# Reading a nanobody interface with a NifU family protein

Our target was a NifU family protein from an Actinomycetota bacterium.

Target sequence: MTPEPSPTGLDAGLDAVRVFLGPDGADVTPTGWDPASGRLALRLELAGAECPECVIPQPMLGELMLGAIAEHAPEVQGVDLDDPRETDPAFTGH

Starting nanobody, numbered sequentially along the chain: QVQLVESGGGLVQAEGSLRLSCLVSGDISNEYLMGWYRQAPGKQREFVARIYSDDRTEYADSVRGRFTISKDNSKKTLYLQMGSLQPEDTAVYYCRLFASGTYWGQGTQVTVSS

All the structures and binding outcomes here came from computational prediction, not from measurement.

## CDR2 and CDR3 at the target's surface

We began in CDR2 with Y52G, which removed a tyrosine that rested against the target's Met60. The predicted effect on target engagement was neutral: this design was comparable to the starting nanobody, which remained our template, the best design so far. Glycine made no lasting contact with the target. Since a whole aromatic ring could go at so little cost, that contact was probably not holding the complex together.

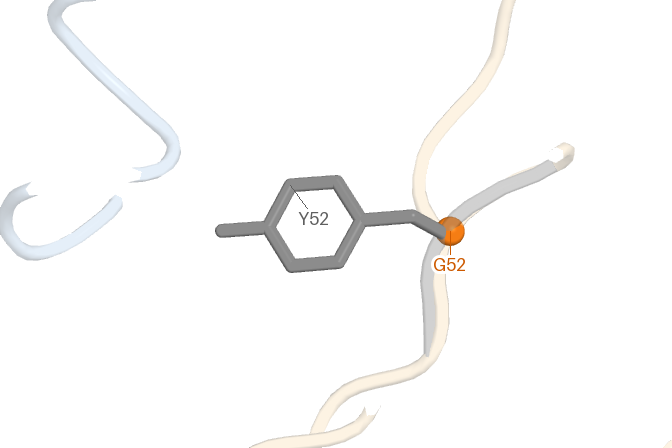
Y52G, with the old binder laid onto the new pose and no target residue near enough to draw; in the close-ups, old side chains are gray, new ones orange and target residues blue. Dashes in these pictures mark polar contacts in a single prediction; only those that persist from model to model count as bonds in the text.

Next came S100D in CDR3, where the serine only grazed the target's Phe20. With S100D in place, the binder appeared in the model to match the template, and we kept the serine. The aspartate brushed the target's Leu64 instead, while the binder's Arg45 lost its contact with the target's Cys54. Position 100 seemed to lie at the edge of the interface, where a new charge could be tolerated without adding anything.

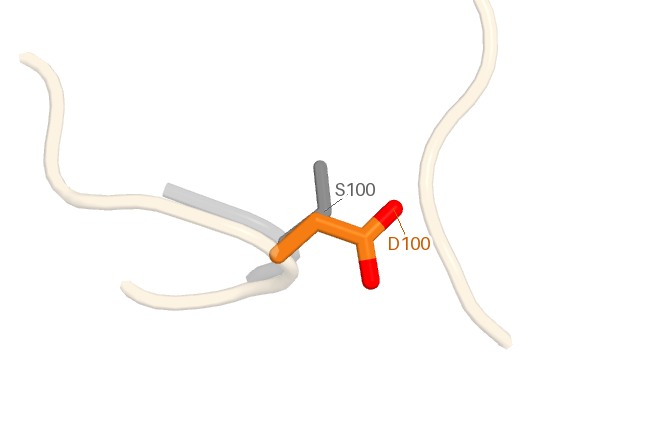
S100D, with the old binder laid onto the new pose and no target residue within drawing distance.

R96Y changed a more involved CDR3 residue. The binder's Arg96 formed a salt bridge with the target's Asp24 and a hydrogen bond to the backbone of its Cys54. When R96Y was evaluated for binding, the predicted call was unfavorable, and the template stood. The variant could not be placed on the target with confidence, so there were no new contacts to read. Tyrosine can donate a hydrogen bond, but it has no positive charge to offer Asp24, and that was the likely problem.

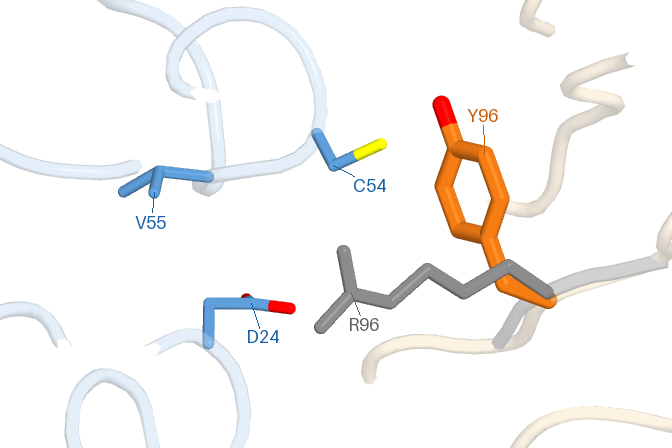
R96Y laid onto the earlier design's pose, with the target's Asp24, Cys54 and Val55.

R96F put phenylalanine in place of that same arginine, the partner of Asp24 and the Cys54 backbone. Predicted engagement was reduced relative to the template, so Arg96 stayed. Again the pose was uncertain. A phenylalanine side chain can supply neither the salt bridge nor the hydrogen bond, and the two aromatic substitutions together suggested that this spot needed charge and hydrogen bonding more than hydrophobic bulk.

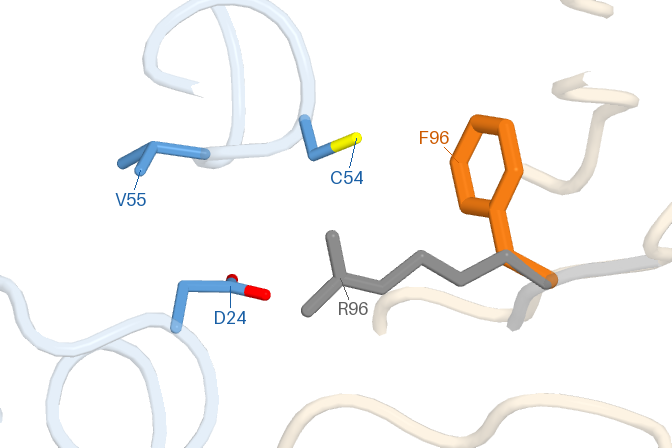
R96F laid onto the earlier design's pose, beside the target's Asp24, Cys54 and Val55.

Two residues along, F98I replaced a phenylalanine that lay against Ile56, in a loop of the target. With isoleucine there, the binder was predicted to outbind the template, and this design became the new template. Ile98 touched the same Ile56, so the gain did not come from a new partner. Perhaps a compact, branched side chain fitted that hydrophobic spot more comfortably than a broad, flat ring.

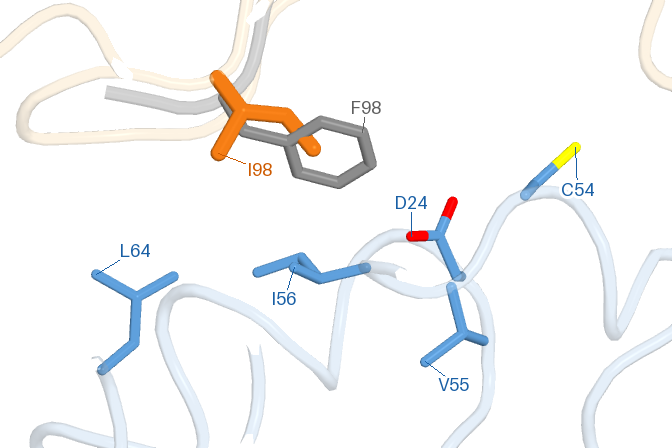
F98I, shown with the target's Asp24, Cys54, Val55, Ile56 and Leu64.

Then we had a combination, Y52W+I98V+G101K. In the template, Tyr52 met the target's Met60, Ile98 met its Ile56, and Gly101 lightly touched its Phe20. The computed call on binding was strongly unfavorable, and none of these mutations was carried forward. No reliable pose emerged. Tryptophan might have crowded Met60, valine might have fallen short of Ile56, or lysine might have been awkward beside Phe20. Because they came together, we could not assign the loss to any one of them.

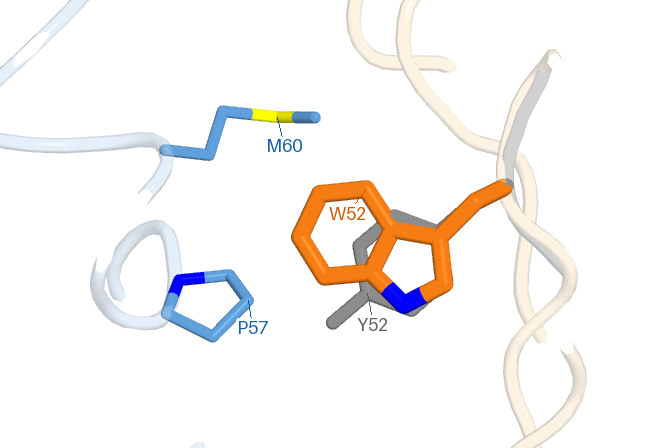
Y52W from the combined variant, laid onto the earlier design's pose near the target's Pro57 and Met60.

## CDR1 and the polar contacts

I28V took us to CDR1, shortening by one carbon an isoleucine that had no consistent contact with the target. Predicted engagement fell far below that of the template, which we retained. The model no longer settled on a pose, and the contacts did not explain why. Ile28 may have supported the shape of the loop from within, but that was only a guess.

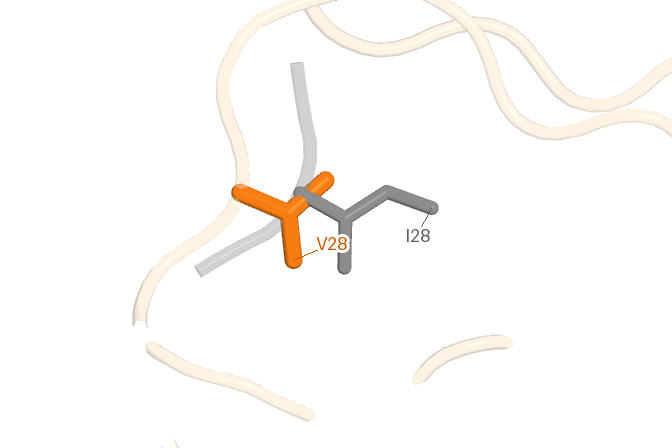
I28V, with no target residue close enough to be drawn.

With R96K we returned to the arginine that linked the binder to the target's Asp24 and Cys54 backbone. Carrying lysine, the binder appeared in the prediction to outperform the template, so we adopted this design. Lys96 kept both the salt bridge and the backbone hydrogen bond.

Its neighbors in CDR3 also gained contacts. Ile98 now reached the target's Phe20, and Thr102 formed a hydrogen bond to the Phe20 backbone and leaned against Pro23. A plausible reading was that lysine preserved the chemistry the aromatic residues had lacked, while its smaller tip let the loop settle closer to the target's helix.

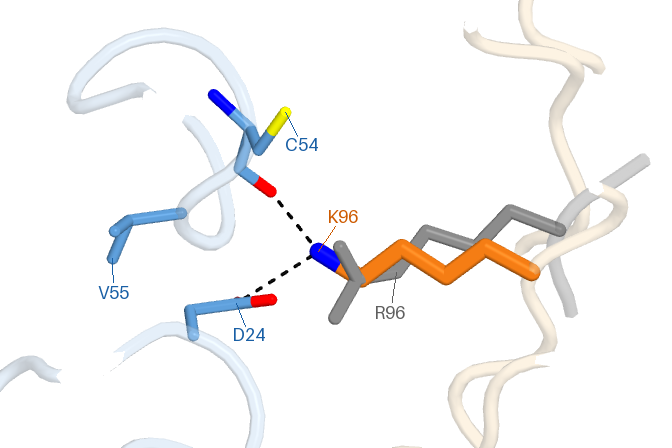
R96K, with the target's Asp24, Cys54 and Val55 alongside.

Back in CDR1, Y32D replaced a tyrosine that lay across the target's helical residues Met60 and Leu64. We evaluated it for binding, and the predicted call was neutral, leaving the template unchanged. Asp32 still touched Met60 but no longer reached Leu64. If a short, charged residue could stand in for an aromatic ring here, this hydrophobic contact was probably peripheral.

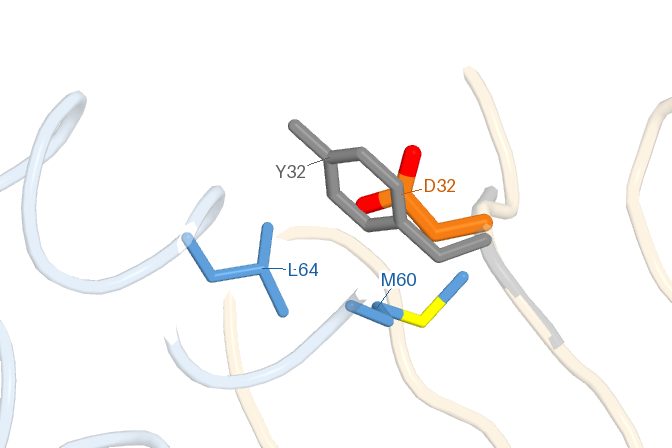
Y32D, next to the target's Met60 and Leu64.

R50N, in CDR2, changed an arginine that donated a hydrogen bond to the backbone of the target's Glu53 and lay against its Pro57. The modelled effect on engagement was a large reduction, and we kept Arg50. The variant had no trustworthy pose. Asparagine can form hydrogen bonds too, but it was probably too short to reach that backbone while covering the proline. It also removed a positive charge near an acidic residue of the target.

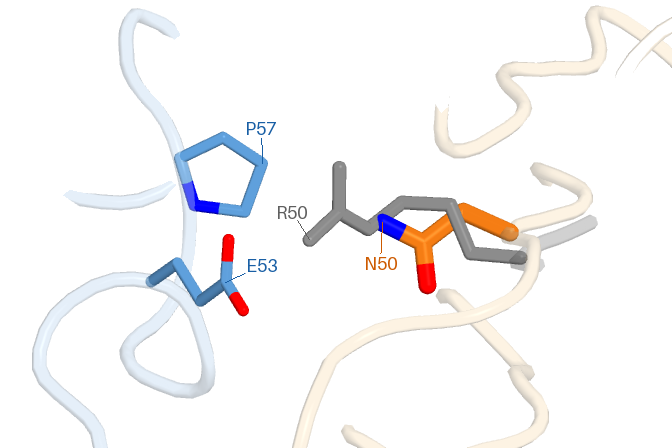
R50N, shown with the target's Glu53 and Pro57.

## CDR3 against the Phe20 helix

Now consider T102R. The binder's Thr102 sat against the target's Phe20 and Pro23, with a hydrogen bond to the Phe20 backbone. With T102R in place, the binder was predicted to underperform the template by a wide margin, and the mutation was dropped. Its position on the target was uncertain. You might have expected the nearby Asp24 to welcome another positive charge, but arginine was probably too large for a position so close to the helix.

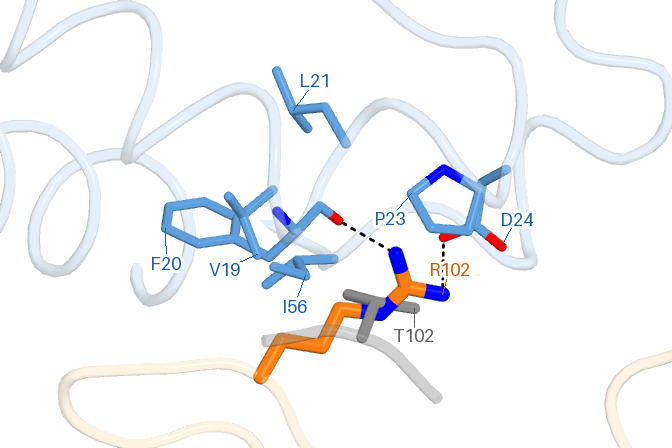
T102R among the target's Val19, Phe20, Leu21, Pro23, Asp24 and Ile56.

The next design was L33E+G101M+T102L. The binder's Leu33 contacted the target's Pro57 and Met60, Gly101 skimmed Val19 and Phe20, and Thr102 had its contacts with Phe20 and Pro23. The predicted call on this combination was strongly unfavorable, so the template stayed. Once more we had no dependable pose to inspect. Glutamate brought charge to a hydrophobic contact, while methionine and leucine added bulk beside the helix. Any of these could have hurt, and this design could not separate them.

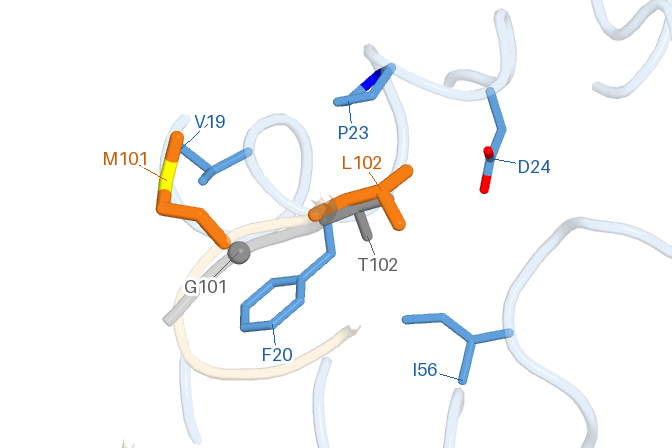
T102L and G101M, laid onto the earlier design's pose with the target's Val19, Phe20, Pro23, Asp24 and Ile56.

T102A trimmed the same threonine, including the hydroxyl available for hydrogen bonding to the target's Phe20 backbone. Predicted engagement improved relative to the template, and the alanine design took its place. Ala102 lost the hydrogen bond but still nestled against Phe20 and Pro23. We inferred that a close fit mattered more than that bond, which agreed with the difficulty the larger arginine had met.

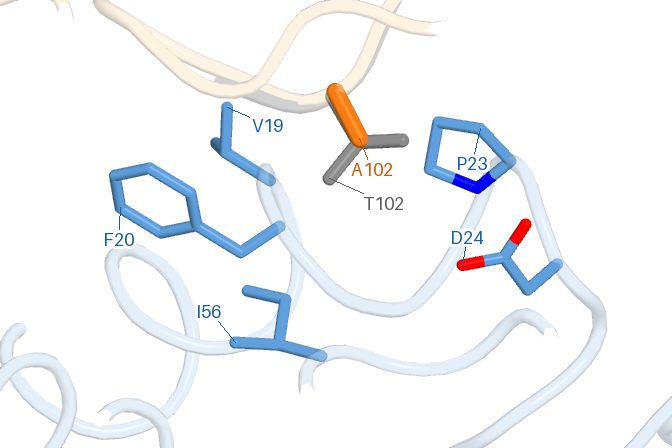
T102A, with the target's Val19, Phe20, Pro23, Asp24 and Ile56.

## Around Met60 and Phe20

E31M+Y32L+S53G combined changes in CDR1 and CDR2. Of the old residues, only Tyr32 made steady contact, with the target's Met60 and Leu64; Glu31 and Ser53 made none. With these mutations in place, the binder was expected to outbind the template, and all three were carried forward. Yet Leu32 only brushed Met60, and neither Met31 nor Gly53 engaged the target, so the contacts did not account for the gain. Loop shape or the removal of a negative charge might have contributed, but no single mutation could be credited.

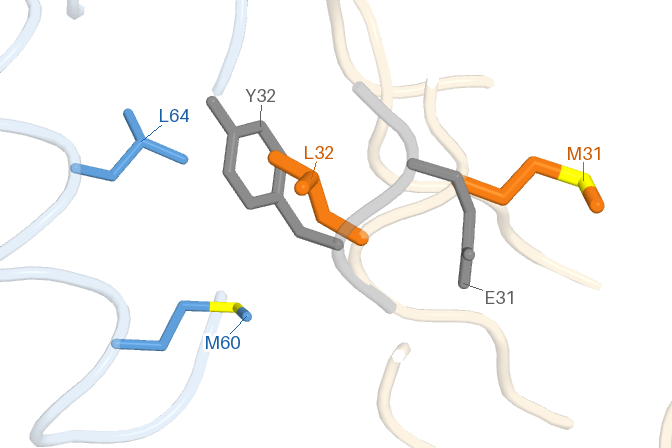
Y32L and E31M, shown with the target's Met60 and Leu64.

A102M lengthened the alanine that sat against the target's Phe20 and Pro23. Evaluated for binding, it drew a strongly unfavorable prediction, and we kept the alanine. This time we could see the contacts, and Met102 still touched both residues. So having the same partners did not guarantee the same fit. With an uncharged side chain faring poorly as arginine had, size became the simplest explanation at this position.

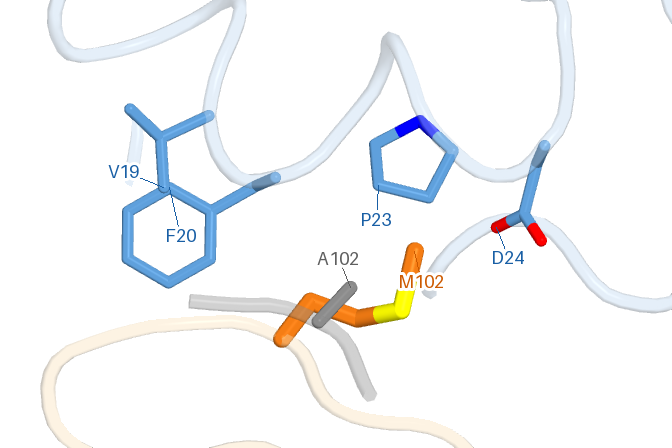
A102M beside the target's Val19, Phe20, Pro23 and Asp24.

A99T changed a CDR3 alanine that made only glancing contact with the target's Phe20. Its predicted engagement was comparable to that of the template, so Ala99 remained. Threonine touched Phe20 just as lightly. There seemed to be room for a slightly larger, polar side chain here, but little for it to gain.

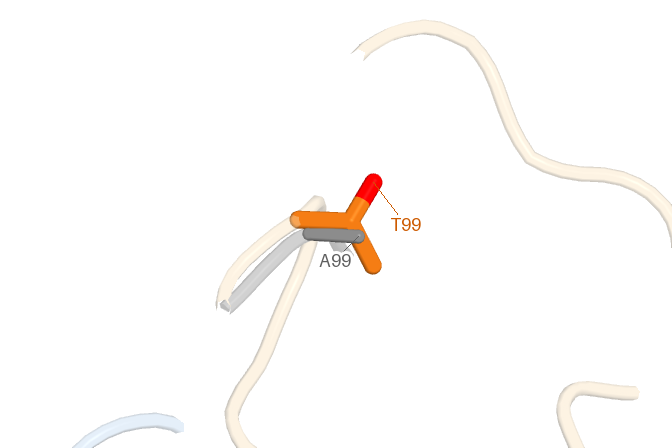
A99T, with no target residue near enough to be shown.

## The interface as a whole

The best design overall carried E31M+Y32L+S53G+R96K+F98I+T102A. It was predicted to bind far better than the starting nanobody, and its modelled interface was confident.

Final sequence: QVQLVESGGGLVQAEGSLRLSCLVSGDISNMLLMGWYRQAPGKQREFVARIYGDDRTEYADSVRGRFTISKDNSKKTLYLQMGSLQPEDTAVYYCKLIASGAYWGQGTQVTVSS

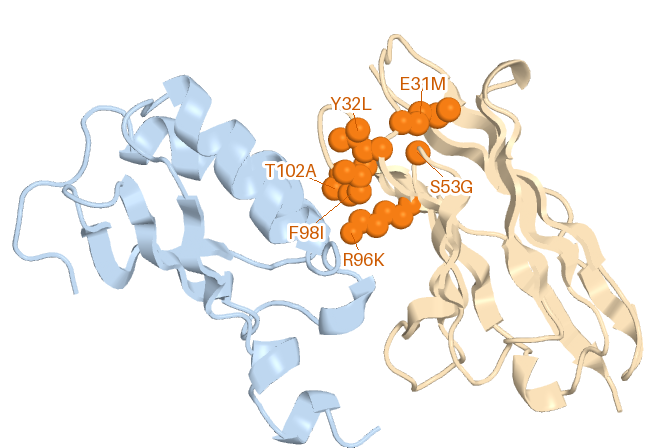
The whole final complex, with the target in pale blue, the binder in pale orange and the side chains that differ from the start as orange spheres.

So what did this target want from a binder? In CDR3, the predictions favored a positive charge at position 96 to link the target's Asp24 and Cys54 backbone, with lysine preferred over arginine. They favored a branched hydrophobic residue, isoleucine, at 98 against Ile56 and Phe20, and a small one, alanine, at 102 against Phe20 and Pro23. In CDR2, they favored keeping the long Arg50, which reached the target's Glu53 backbone and Pro57.

The framework shared the work. The binder's Tyr37, Arg45 and Trp104 gathered around the target's Cys54, Trp104 also hydrogen-bonded to Asp24, Gln44 met Glu50, and Phe47 met Glu53. The binder's Glu46 sat near the like charge of Glu53. None of these was varied, and Leu33, against the target's Pro57 and Met60, was never changed alone, so their preferences remained open. Binder positions 32, 52, 99 and 100 tolerated the single substitutions we tried.

The predictions argued against aromatic residues at 96, long side chains at 102, shortening Arg50 to asparagine, and even trimming Ile28, which made no steady contact. Above all, they favored keeping the polar anchors and fitting compact side chains closely against the target.